The surface this nanobody covers is a short helix and the loop that follows it, near the N-terminus of a putative bacterial pterin-4-alpha-carbinolamine dehydratase. Acidic side chains alternate with leucines here, and the loop leaves some backbone open to hydrogen bonding. All the structures and binding effects below are computed, not measured in a lab.

The target: MDKLSKPAILENLDLLEKGWTYSDEFIQKEFIFKDFVQAFSFMTAIASEAEKMNHHPNWENVYNKVNIALNTHDVGGVSLKDFELATHIDLIAKNYTN

The starting nanobody, numbered sequentially along its chain: EVQLVESGGGLVQAGGSLRLSCAASGRIDGRWVMGWFRQAPGKERTFVARITLRRGTTYYADSVKGRFTISRDNAKNTVYLQMNSLKPEDTAIYYCAARKIEDDVDYWPYWGQGTQVTVSS

A model of the two together, with the target as the first chain:
Amino acid sequence: MDKLSKPAILENLDLLEKGWTYSDEFIQKEFIFKDFVQAFSFMTAIASEAEKMNHHPNWENVYNKVNIALNTHDVGGVSLKDFELATHIDLIAKNYTN
Amino acid sequence: EVQLVESGGGLVQAGGSLRLSCAASGRIDGRWVMGWFRQAPGKERTFVARITLRRGTTYYADSVKGRFTISRDNAKNTVYLQMNSLKPEDTAIYYCAARKIEDDVDYWPYWGQGTQVTVSS
Repeated sequence: MDKLSKPAILENLDLLEKGWTYSDEFIQKEFIFKDFVQAFSFMTAIASEAEKMNHHPNWENVYNKVNIALNTHDVGGVSLKDFELATHIDLIAKNYTN
Repeated sequence: EVQLVESGGGLVQAGGSLRLSCAASGRIDGRWVMGWFRQAPGKERTFVARITLRRGTTYYADSVKGRFTISRDNAKNTVYLQMNSLKPEDTAIYYCAARKIEDDVDYWPYWGQGTQVTVSS
């Protein structure tokens, strides 16, 4: 598993839904939900996928907002594993309105 | 499985403009990148510009920034290189190339035949 170059990261962002950005060796996106229960349910669904992949987000939740930052500590940057998890996160998000 | 055909090359005076086209056939979709490279006489082939097909994100070599514009028309599976303010040093064979986004950014498995651009002083 290799650290992606910045050009590769910027190209791979094209495959994700809108809102993902690259900064400071992370890809990041903010998700906004109807209420706290939807935000927590969203995080719970991601936790299942993250555990299955053995790849976990760096994230925070305030009420209906979930900020997700992904990188791969072992390589000191962003890898394809981060994009794989981001793809799953985008798919899970589609189960919620907004 | 992918074929690329360039057109639009020719002879132009310095300061002039040309527009190159690259028509792609075969299985190309939004998970692909298309680009332009050029090879001057006696020199190595070098990167000029590339564009992602899904969102149209563009990347340019420093030597052409501000003068060249890459664009795409997904309905026609065609990528364009608009070349303005041409200089004699832009003289080269221009090649269209394609790869998947998941490929290494330096690995381009598909190439066109090339089209000659000659810029006279």

At the outset, the binder's Arg50 and Arg99 form salt bridges with the target's Glu11, its CDR2 loop gathers around the target's Asp14, and its Arg31 and Ile101 rest against the target's Leu15. Each mutant is built on and compared with the baseline, the best design so far, beginning with this one.

Changing Arg55 to Leu in CDR2 makes the binder far less sticky in the prediction. The arginine lies against the target's Asp14 and Lys18, hydrogen-bonds to the backbone of Leu16, and bonds to Asp14 through its own backbone. Leucine is shorter and has no polar tip, a likely mismatch for this polar spot, and the mutant finds no reliable pose.

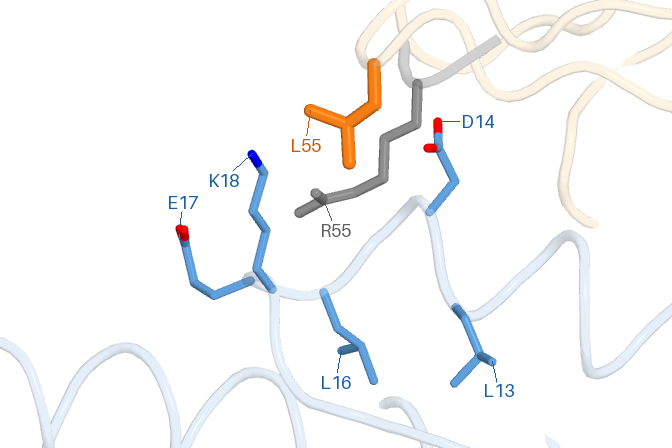
Arg55 to Leu near the target's Asp14, Leu16 and Lys18, with the old side chain in gray, the new one in orange and target residues in blue. In every panel, a dashed line is a polar contact in that particular model; a bond that most other predictions lack is treated as absent in the text.

With Gly30 to Leu in CDR1, predicted binding stays about level. The glycine only grazes the target's Leu15, and the leucine makes no lasting contact, so the baseline stands.

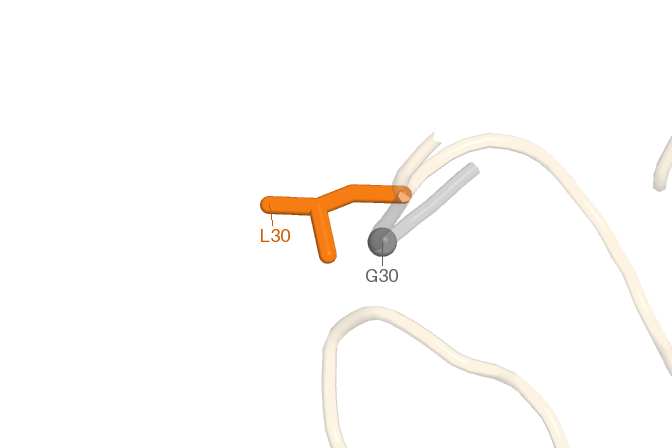
Gly30 to Leu, with no target residue close enough to draw.

Modelled affinity decreases after Arg55 to Tyr. Tyrosine, long and polar at its tip, keeps the arginine's contacts with the target's Asp14, Leu16 and Lys18, but the binder's neighboring Arg54 loses its hydrogen bond to the Leu16 backbone. The rigid ring may fit the loop less comfortably than a flexible arginine.

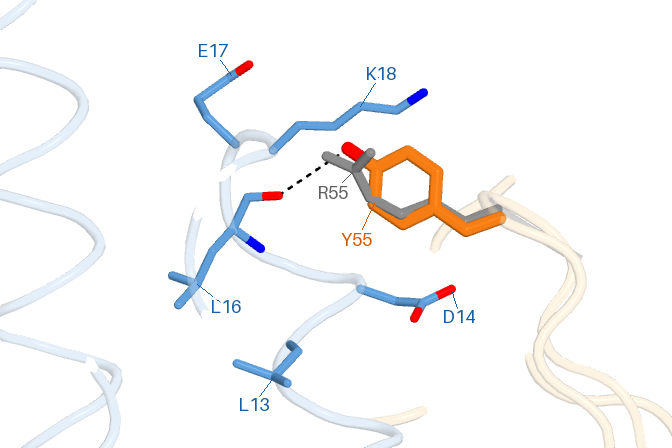
Arg55 to Tyr beside the target's Asp14, Leu16 and Lys18.

The mutant combining Val105 to Pro and Pro109 to Ala, both in CDR3, loses predicted affinity. Val105 sits against the target's Ala8, a small hydrophobic contact that proline gives up, while position 109 has no steady contact either way. Elsewhere, the binder's Tyr59 trades the target's Glu11 for Pro7, and its Arg50 and Thr52 press against Glu11. Either mutation could be responsible for the decline.

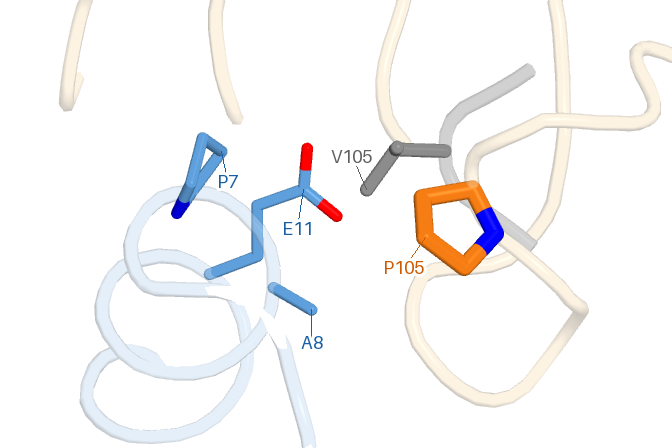
Val105 to Pro near the target's Pro7, Ala8 and Glu11.

With Val33 to Tyr in CDR1 and Thr52 to Tyr in CDR2, the binder is expected to bind much less tightly. Val33 just brushes the target's Glu11, while Thr52 nestles against Asp14 and hydrogen-bonds to it. The mutant has no dependable pose. Two large rings may crowd the space, though their effects cannot be separated.

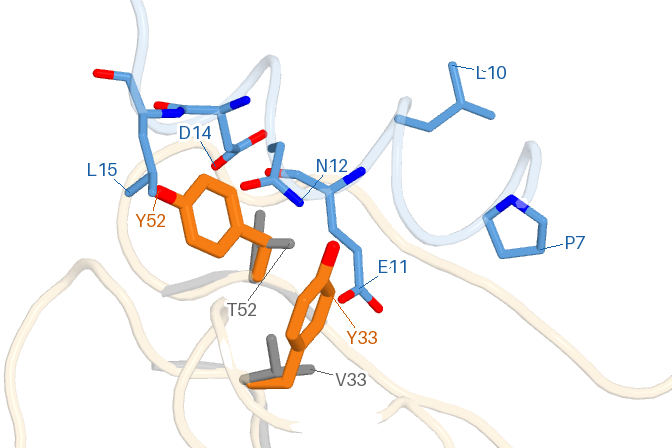
Val33 to Tyr and Thr52 to Tyr, laid onto the earlier design's pose, near the target's Glu11 and Asp14.

Installing Arg54 to Trp and Tyr59 to Ser in CDR2 gives a far inferior binder in the model, with no settled pose. Arg54 hydrogen-bonds to the target's backbone at Asp14, Leu15 and Leu16 and forms a salt bridge with Glu17, and Tyr59 covers Leu10 and Glu11. Tryptophan cannot readily copy that polar network, and serine offers little surface, so both changes are suspects.

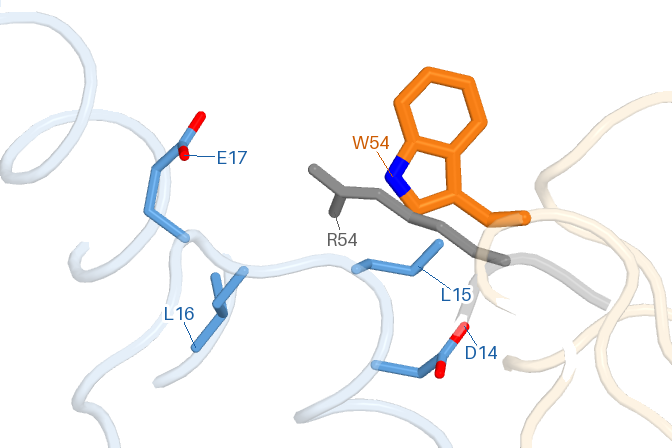
Arg54 to Trp beside the target's Asp14, Leu15, Leu16 and Glu17.

Together, Arg31 to Leu and Val33 to His in CDR1 leave the binder much less sticky in the prediction. Arg31 leans on the target's Leu15, and Val33 lies at the fringe of Glu11. Leucine against leucine sounds reasonable, but no convincing pose emerges. This mutant and the double tyrosine both enlarge position 33, which suggests limited room there without proving it.

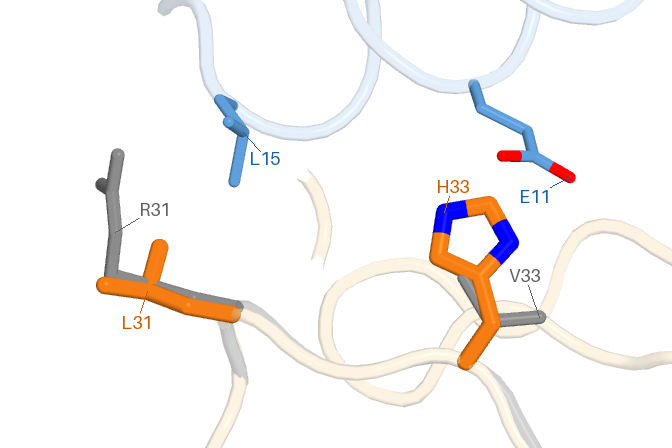
Arg31 to Leu and Val33 to His, laid onto the earlier design's pose, near the target's Glu11 and Leu15.

With Arg54 to Leu alone, computed binding falls sharply, and the model cannot place the binder with confidence. A leucine side chain can neither donate hydrogen bonds to the target's backbone nor pair with Glu17. This position appears to need a polar group.

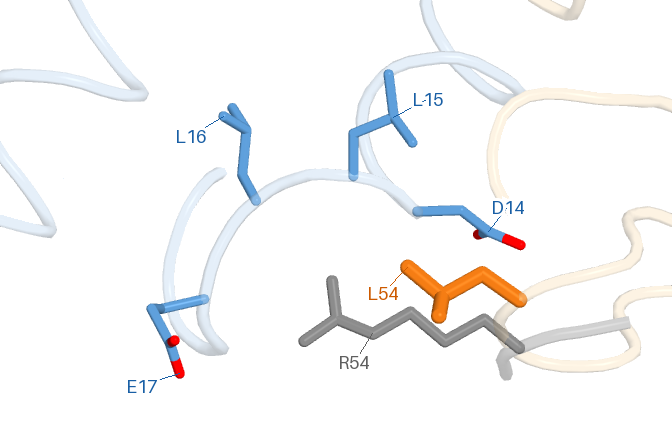
Arg54 to Leu facing the target's Asp14, Leu15, Leu16 and Glu17.

Predicted affinity is roughly maintained after Arg50 to Lys in CDR2. Lysine preserves the salt bridge to the target's Glu11, although the binder's Tyr59 slips off that residue. Either positive side chain seems to serve, and the baseline keeps its arginine.

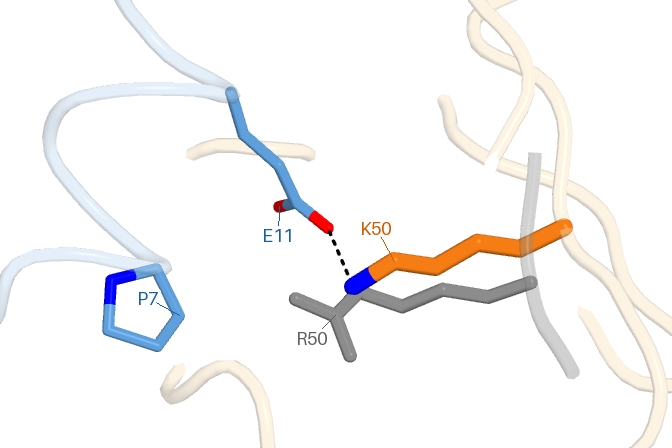
Arg50 to Lys near the target's Pro7 and Glu11.

The mutant pairing Gly30 to Leu with Tyr59 to Trp gains affinity in the model. Leu30 only skims the target's Leu15, as glycine does, and Trp59 covers the same Leu10 and Glu11 as tyrosine. Since Gly30 to Leu does little alone, the tryptophan is the likelier contributor, perhaps because its broader ring buries more of the helix. Both mutations enter the baseline.

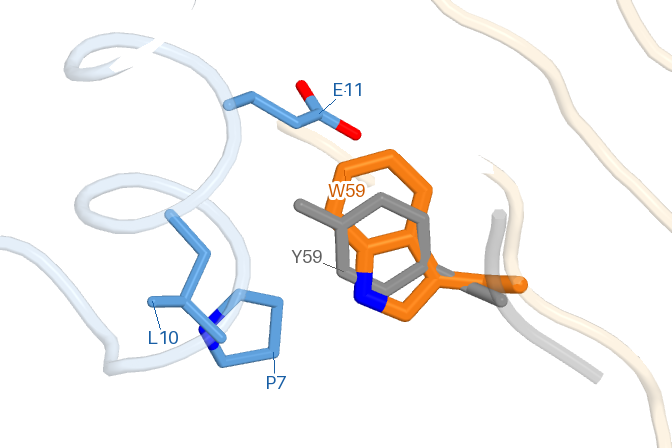
Tyr59 to Trp over the target's Pro7, Leu10 and Glu11.

With Arg54 to Asn, the binder is expected to bind about as tightly. In the current baseline, the arginine touches the target's Asp14 and Leu15 and makes its backbone hydrogen bonds from Asp14 to Leu16. Asparagine keeps only the bond to the Asp14 backbone. Set beside the leucine result, this suggests that a well-placed hydrogen bond donor matters more than charge. Arg54 stays.

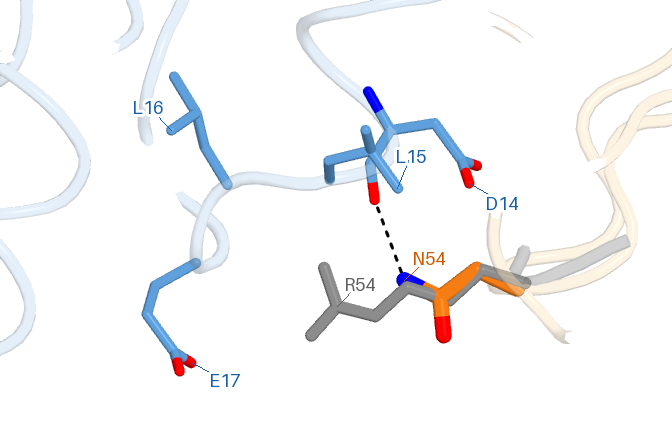
Arg54 to Asn beside the target's Asp14, Leu15, Leu16 and Glu17.

Installing Gly56 to Ala and Thr57 to Ala in CDR2 yields a predicted superior binder. Thr57's hydrogen bond to the target's Asp14 disappears, and both alanines merely graze that residue, so the contacts don't explain the gain. Alanine might steady the loop by being less flexible than glycine, but neither mutation is tested alone. The pair joins the baseline.

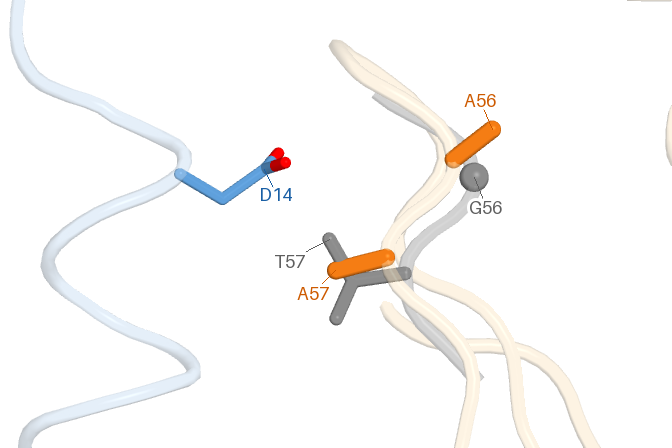
Gly56 to Ala and Thr57 to Ala next to the target's Asp14.

Changing Asp103 to Val in CDR3 makes the binder stickier in the prediction. The aspartate has no stable contact, whereas valine settles against the target's Leu4 and Leu80, and the binder's Glu102 gains a hydrogen bond from its backbone to the target's Asn12. A charged carboxylate is a poor partner for two leucines, and a compact hydrophobic group plausibly lets the loop close onto them. This becomes the baseline.

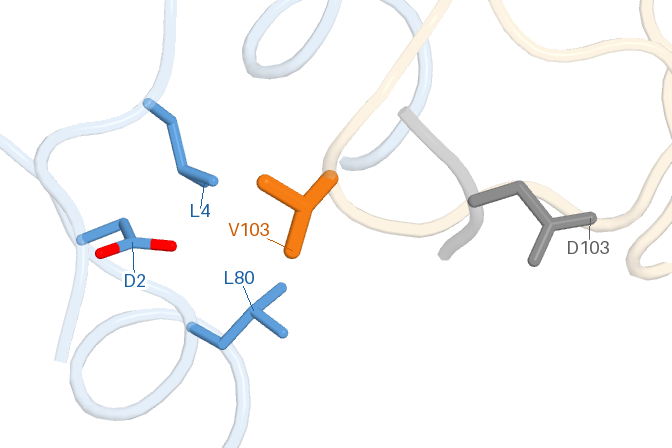
Asp103 to Val near the target's Asp2, Leu4 and Leu80, with the old binder laid onto the new pose.

With Arg31 to Gly and Trp59 to Tyr, modelled binding falls. Glycine gives up most of the contact with the target's Leu15, and tyrosine holds Leu10 but not Glu11, though the binder's Arg54 gains contact with Asp14. Both mutations strip away surface that covers the helix, so either may contribute.

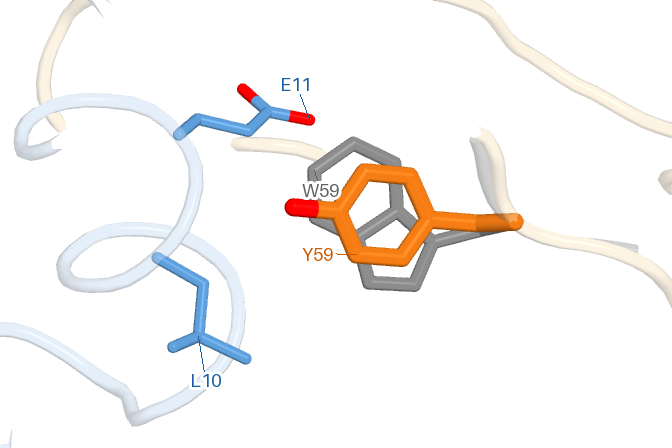
Trp59 to Tyr beside the target's Leu10 and Glu11.

Computed affinity decreases steeply after Arg54 to Lys with Val105 to Asn. Lysine touches the target's Asp14 and keeps the hydrogen bond to the Leu15 backbone, but loses the bonds to the Asp14 and Leu16 backbone and the Glu17 salt bridge. Asparagine abandons valine's hydrophobic contacts with the target's Pro7 and Ala8. Keeping a positive charge at position 54 doesn't protect this mutant, but the cost cannot be divided between the two sites.

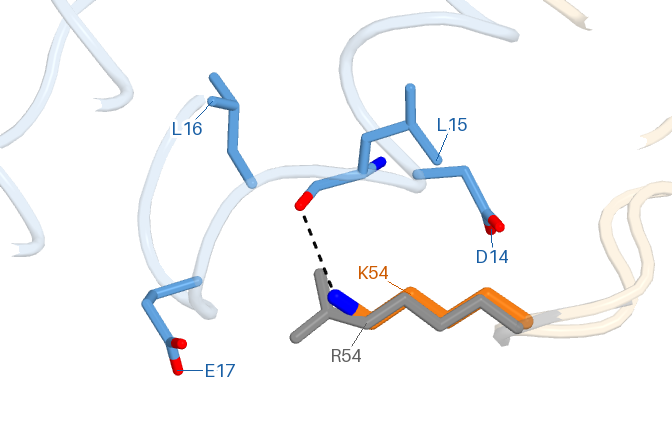
Arg54 to Lys facing the target's Asp14, Leu15, Leu16 and Glu17.

The Ile101 to Phe mutant in CDR3 loses a great deal of predicted affinity and has no trustworthy pose. Isoleucine fits among the target's Glu11, Asn12 and Leu15, in the middle of the interface. Phenylalanine is also hydrophobic, so its size and flat shape are the probable trouble.

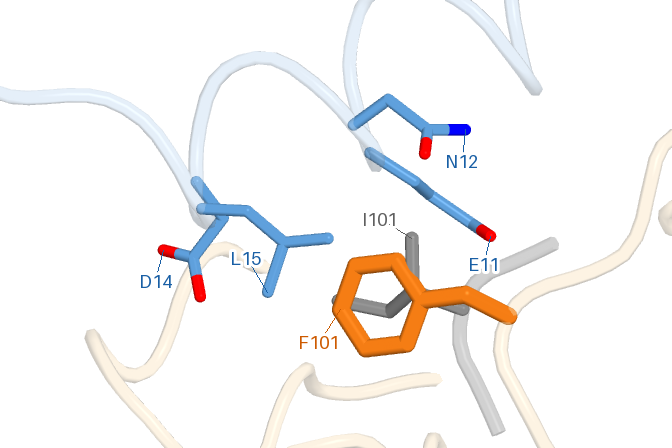
Ile101 to Phe among the target's Glu11, Asn12, Asp14 and Leu15.

With Val103 to Tyr, the binder is expected to bind less tightly. Tyrosine fails to hold the target's Leu4 and Leu80, and the bond from the binder's Glu102 backbone to the target's Asn12 goes too. Taken with the aspartate, this suggests a patch suited to a small nonpolar side chain.

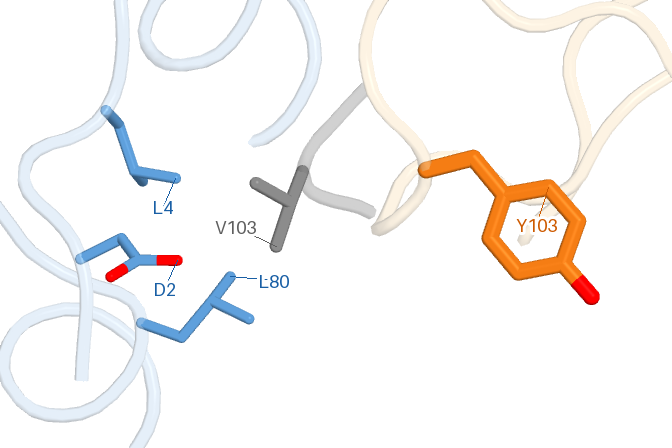
Val103 to Tyr near the target's Asp2, Leu4 and Leu80.

The best design overall carries Gly30 to Leu, Gly56 to Ala, Thr57 to Ala, Tyr59 to Trp and Asp103 to Val. It is predicted to bind far better than the start, with a confidently modelled interface.

Its sequence: EVQLVESGGGLVQAGGSLRLSCAASGRIDLRWVMGWFRQAPGKERTFVARITLRRAATWYADSVKGRFTISRDNAKNTVYLQMNSLKPEDTAIYYCAARKIEVDVDYWPYWGQGTQVTVSS

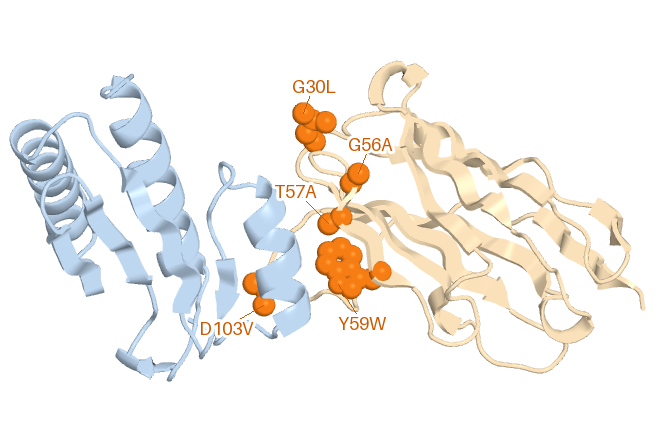
The final complex, with the target in pale blue, the binder in pale orange and the side chains that differ from the start as orange spheres.

Against this target, the predictions favor polar recognition of Glu11 and the loop, flanked by closely fitted hydrophobic contacts. The target's Glu11 pairs with the binder's Arg99 and with arginine or lysine at position 50. Around the target's Asp14 and the backbone beyond it, the preferred binder keeps Thr52, Arg55 and a hydrogen bond donor at 54, either arginine or asparagine, with alanines at 56 and 57. Along the helix, it sets Trp59 over the target's Leu10 and Glu11, Arg31 and Ile101 against Leu15, and Val105 against Pro7 and Ala8, while Val103 reaches Leu4 and Leu80.

The predictions argue against leucine at binder positions 54 and 55, aromatic rings at 55, 101 and 103, and aspartate at 103. More tentatively, since the evidence comes from paired mutations, they discourage enlarging 33 or 52, shrinking 31 or 59, and replacing Val105.